The site on this sporulation protein from Bacillaceae poses a problem of mixed chemistry. Its largely helical surface sets aromatic and aliphatic side chains among amides and charged groups, so an antibody Fv must cover nonpolar patches while giving partners to the polar groups it shields from water. All structures and binding effects described here come from computer models, and none has been measured.

Target sequence: MDFTLGYLREALSNYERSSVCERIVGKLGEQSFTSEVEFVRILDEDEIQFLNNILPDEIKYAFDEQDFIRGNQLNEVYEQLI

Starting Fv: VH: QVQLQESGPGLVKPSETLSLTCTVSGFSLGYYLDHWVRQAPGKGLEWLGVISKKGRTKYNTPFTSRLTISVDTSKNQFSLKLSSVTAADTAVYYCARGLGLYLDHWGQGTLVTVSS VL: EIVLTQSPDFQSVTPKEKVTITCRASQSADSVVHWYQQKPDQSPKLLIKHASYLMSGIPSRFSGSGSGTDFTLTINSLEAEDAATYYCQQSNSYPLTFGQGTKLEIK

Modelled complex:
């Protein structure tokens, strides 16, 4: 699994009760992606929006805990969204 | 800590282009989205659009043909251009920065009047 | 597009009373509804993010709840300084949309 997507999968474990989250995790596990850019391309609109709503707080939490690698890797995913 | 300030002409003639710049100062996290929101006199808030620091944009549906939002990260600025304005575009224009899609930092707002 | 309808449009309230403002979404906004306060001639101020998370520096008399289509902002023991217009905003889908606003006045 791509290094950046590994951090994304870990962050998604905090949201496993969401059906949208389950679909995203499923997509991560079904294919071998070489980058976050490749992965984001296959997400549908509600999956993109789910990430837009949760990633900023996950990134902030990582930086507040001084986990800069995690914060930066999650931000690589976030920068592909809009 | 983060401060946003709108700047630009307060009076624009009909059919011309409304142009505003938001200057961001102070400490800011490296992950954010920048928004434009307007409020017609006596009316509610209307979201116009958003831009990322990499220049990716989304616009509110009525504005897709007239609105351009752009960013200059070297100057800590982002801007709004709204073409072909009418009196209906008279409003207070706010720039805002969000940790994503909620808007936790707002400029003071600038009134733009569209009048001949 | 998700349309947000607030109730009431305005309300005249007595200090120290409990005030409840509702925001109803035309389709699910999940839990991603945010509340803003706007005093006359001022910029909006974010009070609550993600339906129920109170922002730092906001008095604890403010609270929020809801998910799906029905959301509420509650002010326990209203203060005179709470006279303002309140807006809900959703971020579950683009375009981002605001409710029409609820104006609170002091009796």
């Amino acid at each position: 699994m791509d290094f950046t997507l590994g951090y994304l999968r870990e962050a998604l474990s905090n949201y496993e009760r969401s059906s949208v989250c389950e679909r995203i995790v499923g997509k991560l596990g079904e294919q071998s992606f070489t980058s976050e850019v490749e992965f984001v391309r296959i997400l549908d609109e509600d999956e993109i929006q789910f990430l837009n709503n949760i990633l900023p707080d996950e990134i902030k939490y990582a930086f507040d805990e001084q986990d800069f690698i995690r914060g930066n890797q999650l931000n690589e995913v976030y920068e592909q969204l809009i | 800590q983060v401060q946003l300030q709108e700047s630009g002409p307060g009076l624009v003639k009909p059919s011309e282009t409304l142009s505003l710049t938001c200057t961001v100062s102070g400490f800011s996290l490296g992950y954010y989205l920048d928004h434009w929101v307007r409020q017609a006199p006596g009316k509610g808030l209307e979201w116009l659009g958003v831009i990322s620091k990499k220049g990716r944009t989304k616009y509110n549906t009525p504005f897709t043909s007239r609105l351009t939002i752009s960013v200059d990260t070297s100057k800590n600025q982002f801007s709004l251009k709204l073409s072909s304005v009418t009196a209906a575009d008279t409003a207070v224009y706010y720039c805002a920065r969000g940790l994503g899609l909620y808007l936790d930092h707002w400029g003071q707002g600038t009134l733009v009047t569209v009048s001949s | 597009e998700i349309v947000l309808t607030q109730s009431p449009d305005f309300q005249s309230v007595t200090p120290k009373e409990k005030v409840t403002i509702t925001c109803r979404a035309s389709q699910s906004a999940d839990s991603v509804v945010h509340w803003y306060q706007q005093k006359p001639d001022q910029s909006p101020k974010l009070l609550i993010k993600h339906a129920s998370y109170l922002m730092s520096g906001i008095p604890s008399r403010f609270s929020g709840s809801g998910s799906g289509t029905d959301f509420t902002l509650t002010i326990n023991s209203l203060e005179a300084e709470d006279a303002a217009t309140y807006y809900c905003q959703q971020s579950n889908s683009y375009p981002l949309t605001f409710g029409q606003g609820t104006k609170l006045e002091i009796k």

Residues are numbered sequentially along each chain, not by an antibody convention. Binder residues are marked heavy-chain or light-chain. Each step makes one substitution in the parent sequence, meaning the best design up to that point, and is judged against it.

## Step 1: light-chain Leu96

Asparagine goes in place of light-chain Leu96, a CDR-L3 residue that only grazes the target's Gln49. The variant ranks far worse and is dropped. It yields no reliable model of the complex. So slight a contact does not explain the loss, though leucine may support the loop through nonpolar packing that an amide cannot supply.

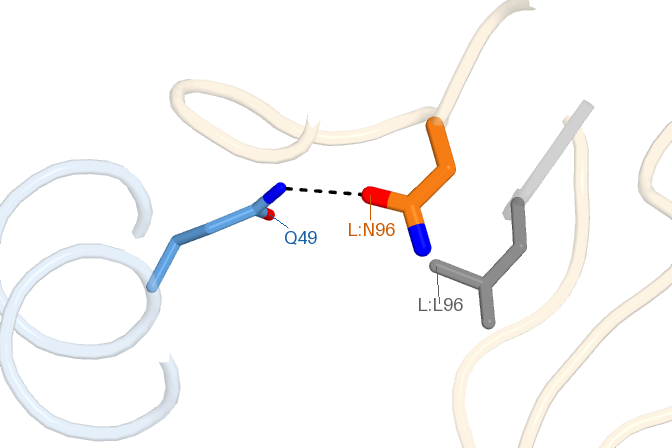
Asparagine (orange) in place of light-chain Leu96 (gray), with the target's Gln49 in blue. These views use one predicted model apiece and draw its polar contacts as dashes; the text follows the consensus of the predictions, so the two can differ.

## Step 2: light-chain Ser93

Glycine is tried in place of light-chain Ser93, also in CDR-L3 and in marginal contact with the target's Gln49. This is predicted to weaken binding greatly, so serine stays. No bound arrangement emerges with confidence, possibly because glycine makes the loop too flexible.

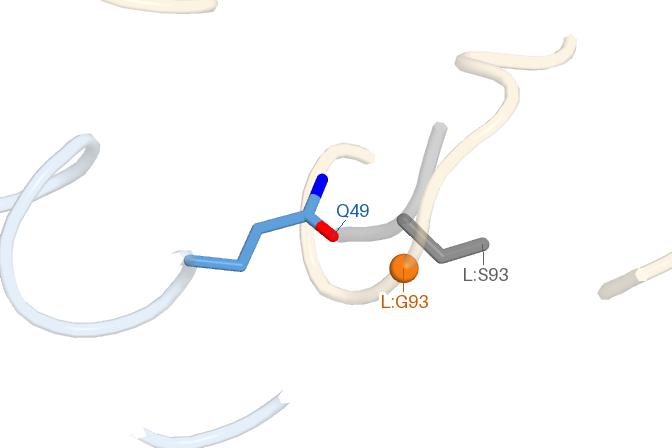
Glycine in place of light-chain Ser93, shown with the target's Gln49.

## Step 3: heavy-chain Ser52

In CDR-H2, methionine is put in place of heavy-chain Ser52, which brushes the target's terminal Ile82. The result scores far below the parent sequence and is discarded. Its position on the target is uncertain; a long side chain may simply lack room where serine fits.

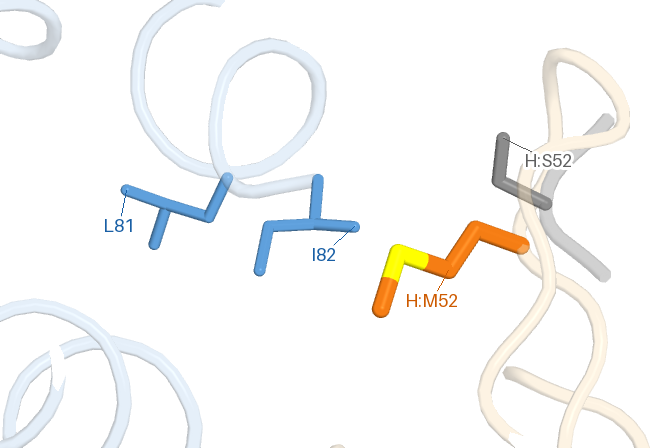
Methionine in place of heavy-chain Ser52, with Leu81 and Ile82 of the target.

## Step 4: light-chain Ser93

Leucine in place of light-chain Ser93 adds nonpolar bulk at the fringe of the target's Gln49. It comes out far behind in the prediction, and serine is again retained. The complex cannot be modelled dependably. Since both glycine and leucine fare badly, the loop may rely on a small polar side chain for its shape.

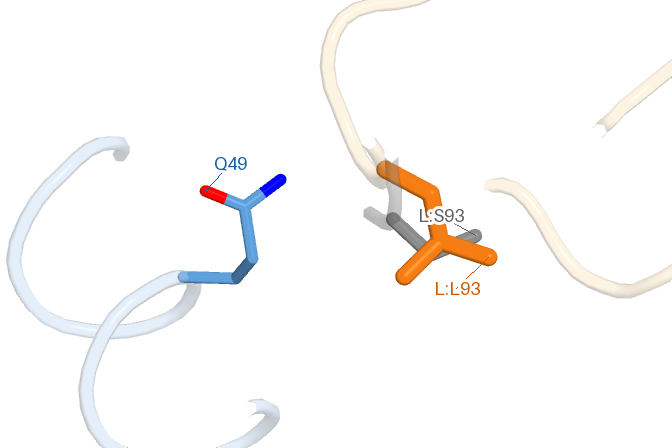
Leucine in place of light-chain Ser93, shown with the target's Gln49.

## Step 5: heavy-chain Lys53

Serine goes in place of heavy-chain Lys53, a CDR-H2 residue that lies against the target's Glu79 and forms a salt bridge with it. The substitution is expected to hurt badly and is not kept. No trustworthy complex results. Losing both the charge and the reach of lysine plausibly costs this parent sequence part of its hold on Glu79.

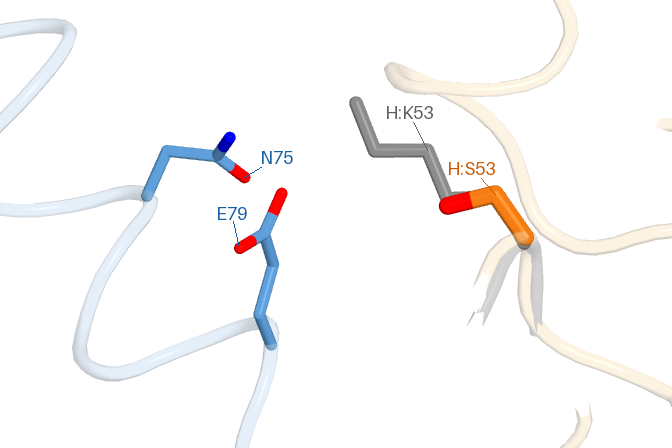
Serine in place of heavy-chain Lys53, overlaid on the earlier design's pose, with the target's Asn75 and Glu79.

## Step 6: heavy-chain Tyr32

Leucine is tested in place of heavy-chain Tyr32, which sits in CDR-H1 and makes only glancing contact with the target's Tyr78. The variant ranks worse, leaving the parent sequence unchanged. Leucine finds no consistent partner on the target, while heavy-chain Tyr31 loses its packing with the target's Pro56 and heavy-chain Lys53 loses its salt bridge. The ring at position 32 may therefore serve mainly to position nearby residues.

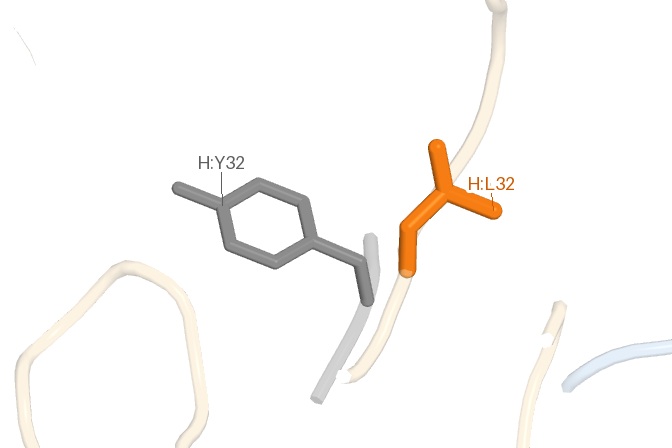
Leucine in place of heavy-chain Tyr32, with no target residue near enough to be drawn.

## Step 7: heavy-chain Tyr31

Proline goes in place of heavy-chain Tyr31, a CDR-H1 residue that spreads across the target's Pro56, Ile59, Lys60, Phe63 and Tyr78. This is predicted to strengthen binding greatly, and the variant becomes the parent sequence.

Proline keeps the packing with Pro56, Ile59 and Tyr78, and heavy-chain Leu29 takes over the contact with Phe63. The gain comes even though heavy-chain Lys53 gives up its salt bridge to the target's Glu79 and heavy-chain Leu101 its packing with the target's Asn52. A compact ring that restricts the backbone probably helps the loop fit this largely nonpolar patch.

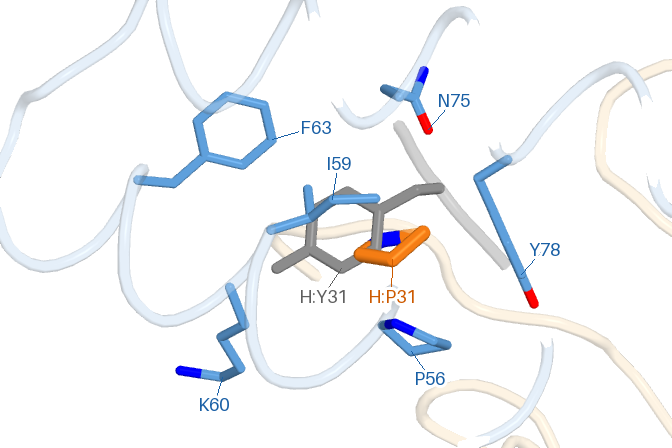
Proline in place of heavy-chain Tyr31, with the target's Pro56, Ile59, Lys60, Phe63, Asn75 and Tyr78.

## Step 8: heavy-chain Leu99

In CDR-H3, aspartate is put in place of heavy-chain Leu99, which rests on the target's Pro56 and Lys60. The variant scores far below the parent sequence and is set aside.

Aspartate only skims Pro56, Lys60 and Tyr78. Heavy-chain Tyr102 loses its hydrogen bond and packing with the target's Asp57, and heavy-chain Lys54 switches its salt bridge from the target's Glu79 to Glu76. New packing by heavy-chain Leu33 and Arg56, on the target's Tyr78 and Gln80 respectively, does not compensate. A short carboxylate likely covers Pro56 poorly and may be repelled by Asp57.

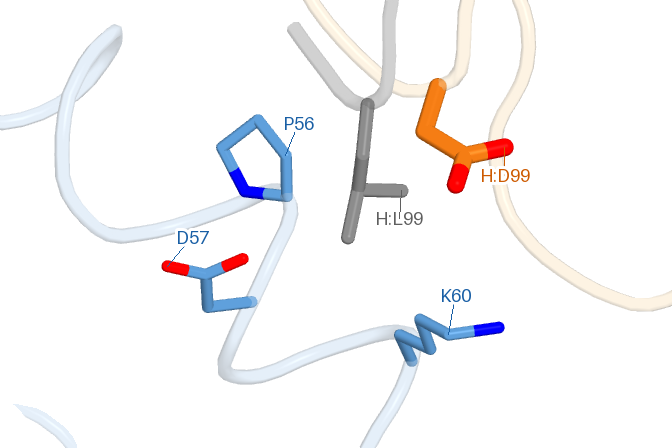
Aspartate in place of heavy-chain Leu99, with the target's Pro56, Asp57 and Lys60.

## Step 9: light-chain Asp30

Alanine is tried in place of light-chain Asp30, a CDR-L1 residue at the edge of the target's Phe50. It comes out behind in the prediction, so aspartate remains. Alanine has no lasting contact with the target, and the contacts offer little explanation for the decline.

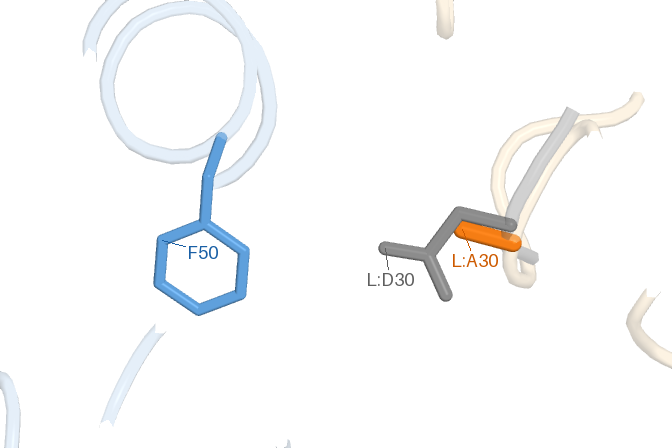
Alanine in place of light-chain Asp30, shown with the target's Phe50.

## Step 10: light-chain Lys49

Arginine goes in place of light-chain Lys49, a framework residue that forms a salt bridge with the target's Asp57. The variant ranks far worse and is not carried forward. The salt bridge survives, but neighboring light-chain His50 loses its hydrogen bond to Asp57 and gains one to the backbone of the target's Asn53. The broader guanidinium group may disturb this polar network, which suggests that geometry matters here as well as charge.

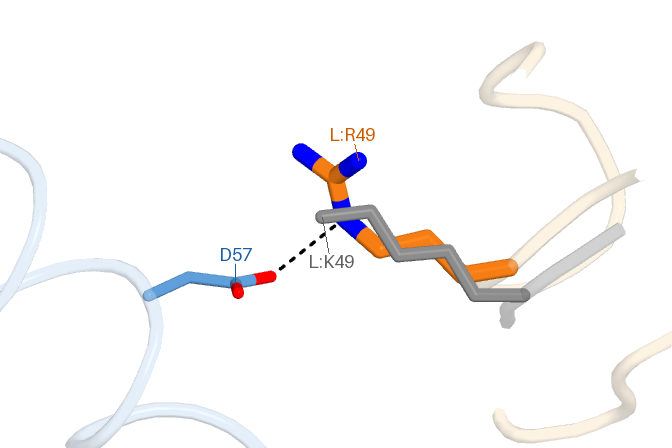
Arginine in place of light-chain Lys49, shown with the target's Asp57.

## Step 11: heavy-chain Leu101

Threonine is put in place of heavy-chain Leu101, a CDR-H3 residue in loose contact with the target's Gln49, Asn52 and Asn53. Binding is predicted to weaken sharply, and leucine is kept.

Threonine merely grazes the target's Tyr78, and the changes spread widely. Heavy-chain Leu29 and Tyr102 lose their packing with the target's Phe63 and Asp57, respectively, and heavy-chain Lys54 trades the target's Glu79 for Glu76. Heavy-chain Ser52 gains a hydrogen bond to Glu79, and heavy-chain Leu33 meets Tyr78. Leucine may act as a spacer that sets how the heavy chain sits on the target.

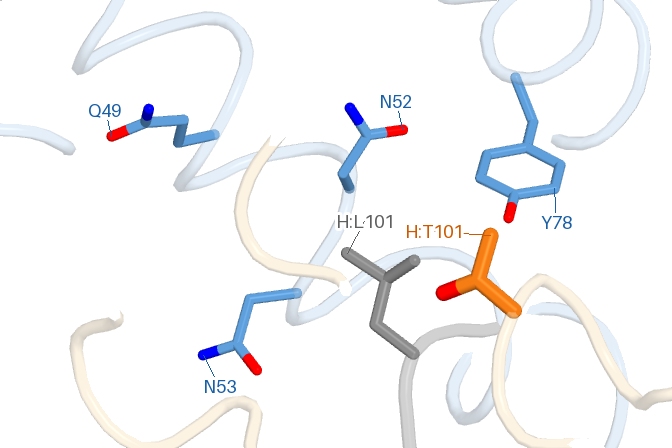
Threonine in place of heavy-chain Leu101, with the target's Gln49, Asn52, Asn53 and Tyr78.

## Step 12: heavy-chain Gly100

Threonine is tested in place of heavy-chain Gly100, where CDR-H3 just reaches the target's Pro56 and Tyr78. The substitution is expected to hurt severely and is rejected. No convincing bound structure is found. A branched side chain may not fit, or the loop may need backbone angles that favor glycine.

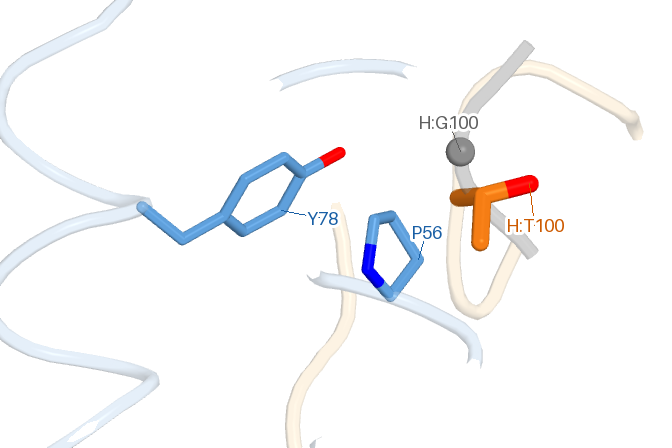
Threonine in place of heavy-chain Gly100, with the target's Pro56 and Tyr78.

## Step 13: light-chain Tyr94

Tryptophan goes in place of light-chain Tyr94, which lies against the target's Gln49 from CDR-L3. The variant scores above the parent sequence and replaces it.

Tryptophan preserves the packing with Gln49 and adds a hydrogen bond to it. Elsewhere, heavy-chain Arg56 gains a hydrogen bond to the backbone of the target's Ile82, and heavy-chain Leu101 again packs against the target's Asn52. The indole probably suits glutamine because it offers both a broad face and a donor for the amide oxygen.

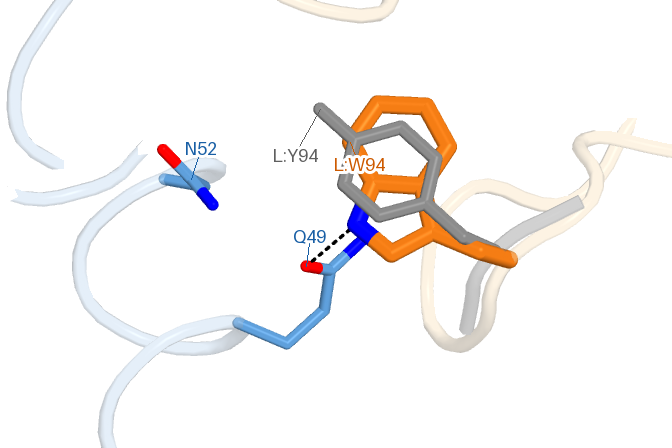
Tryptophan in place of light-chain Tyr94, with the target's Gln49 and Asn52.

## Step 14: light-chain Val32

In CDR-L1, phenylalanine is tried in place of light-chain Val32, whose packing partner is the target's Asn53. It comes out ahead in the prediction and joins the parent sequence. The ring keeps Asn53 and extends to the target's Phe50 and Ile54, while heavy-chain Lys58 settles against the target's Ile82. The likely benefit is the burial of nonpolar helix surface beyond the reach of valine.

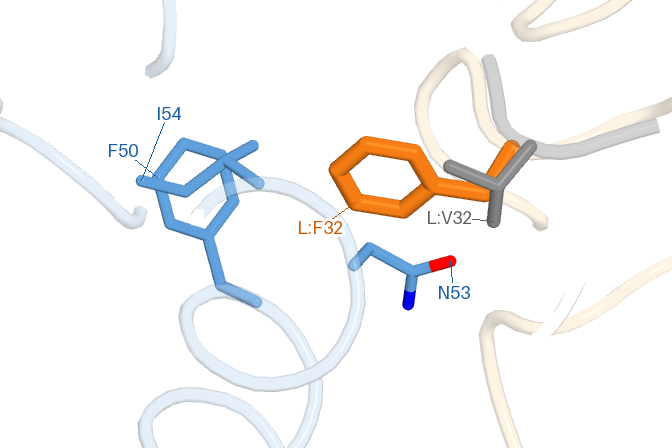
Phenylalanine in place of light-chain Val32, with the target's Phe50, Asn53 and Ile54.

## Step 15: heavy-chain Val50

Isoleucine is put in place of heavy-chain Val50, a CDR-H2 residue now only lightly touching the target's Ile82. The two designs rank about level, so valine stays. Isoleucine makes similarly faint contact, and heavy-chain Lys58 loses its packing with Ile82. The extra carbon apparently finds no useful surface to cover.

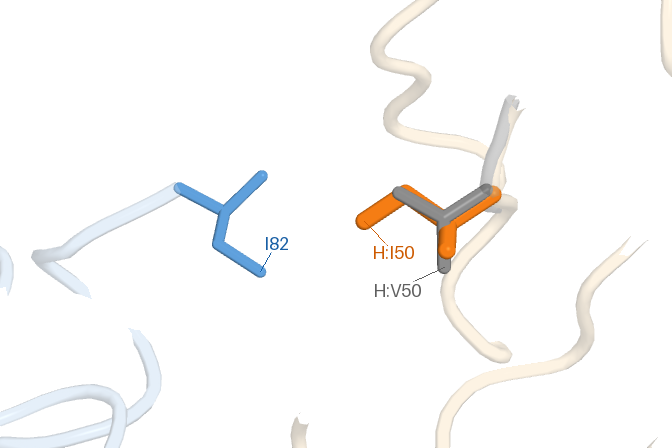
Isoleucine in place of heavy-chain Val50, shown with the target's Ile82.

## Step 16: heavy-chain Leu99

Arginine goes in place of heavy-chain Leu99, which still rests on the target's Pro56 and Lys60. Predicted binding is essentially unchanged, and leucine is retained. Arginine packs against the same residues, although it brings a positive charge close to that of Lys60. Its long aliphatic stem can presumably stand in for leucine, as the short side chain of aspartate cannot.

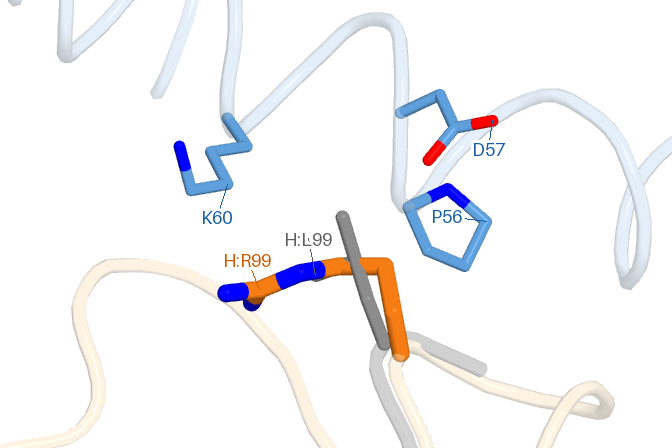
Arginine in place of heavy-chain Leu99, with the target's Pro56, Asp57 and Lys60.

## Step 17: light-chain Asn92

Methionine is tested in place of light-chain Asn92, a CDR-L3 residue that skirts the target's Gln49 and Asn53. The variant scores about the same as the parent sequence and is not adopted. Methionine lies against the target's Asp46, while light-chain Asp30 gains a hydrogen bond to the target's Ser18 and packing with its Phe50. These added contacts may be too peripheral to matter.

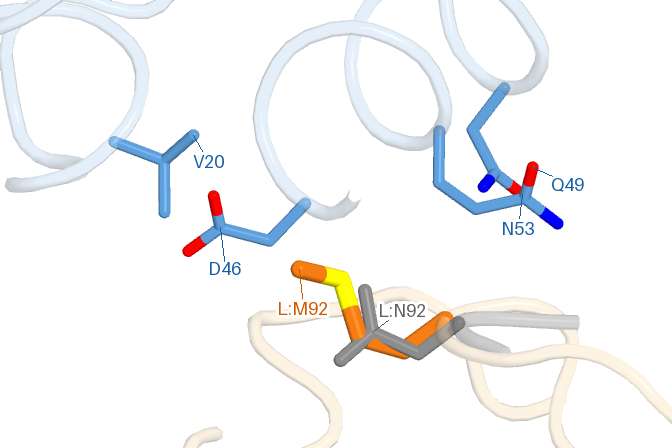
Methionine in place of light-chain Asn92, with the target's Val20, Asp46, Gln49 and Asn53.

## The resulting interface

The best design carries proline in place of heavy-chain Tyr31, tryptophan in place of light-chain Tyr94 and phenylalanine in place of light-chain Val32. It ranks far better than the starting Fv, and its interface is modelled with confidence.

Final Fv: VH: QVQLQESGPGLVKPSETLSLTCTVSGFSLGPYLDHWVRQAPGKGLEWLGVISKKGRTKYNTPFTSRLTISVDTSKNQFSLKLSSVTAADTAVYYCARGLGLYLDHWGQGTLVTVSS VL: EIVLTQSPDFQSVTPKEKVTITCRASQSADSFVHWYQQKPDQSPKLLIKHASYLMSGIPSRFSGSGSGTDFTLTINSLEAEDAATYYCQQSNSWPLTFGQGTKLEIK

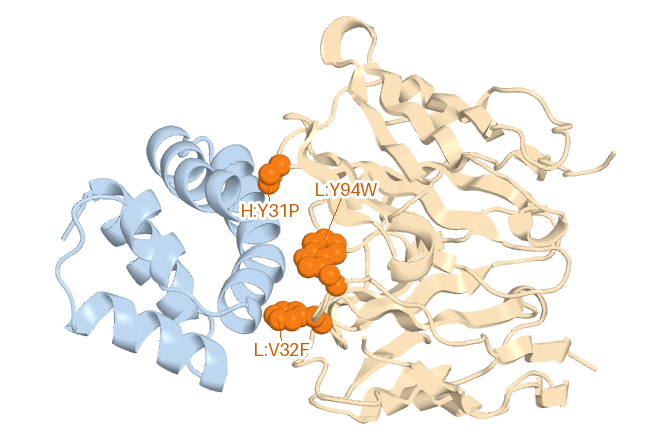
The whole final complex, with the target in pale blue, the binder in pale orange and the side chains that differ from the start as orange spheres.

The predictions favor nonpolar side chains sized to each part of the target's helical surface. The patch formed by Pro56, Ile59, Phe63 and Tyr78 suits compact heavy-chain Pro31 together with heavy-chain Leu29. Heavy-chain position 99 needs enough aliphatic length to cover the target's Pro56 and Lys60, which leucine and arginine both provide. Large aromatics are preferred at light-chain position 32, over the target's Phe50, Asn53 and Ile54, and at light-chain position 94, where tryptophan hydrogen-bonds to the target's Gln49 and also reaches its Ile82.

Polar partners complete the modelled interface. The target's Asp57 pairs with light-chain Lys49 and heavy-chain Tyr102, its Asn53 with light-chain His50 and Ser91, and its Glu79 with heavy-chain Lys54. Heavy-chain Leu33, Arg56 and Lys58 gather around its terminal Ile82.

The predictions disfavor aspartate at heavy-chain position 99, arginine at light-chain position 49, added bulk at heavy-chain Ser52 or Gly100 and, at least in the starting Fv, serine at heavy-chain position 53. They also favor keeping heavy-chain Tyr32 and Leu101 and light-chain Asp30, Ser93 and Leu96, which make little direct contact with the target but may hold the binding loops in shape.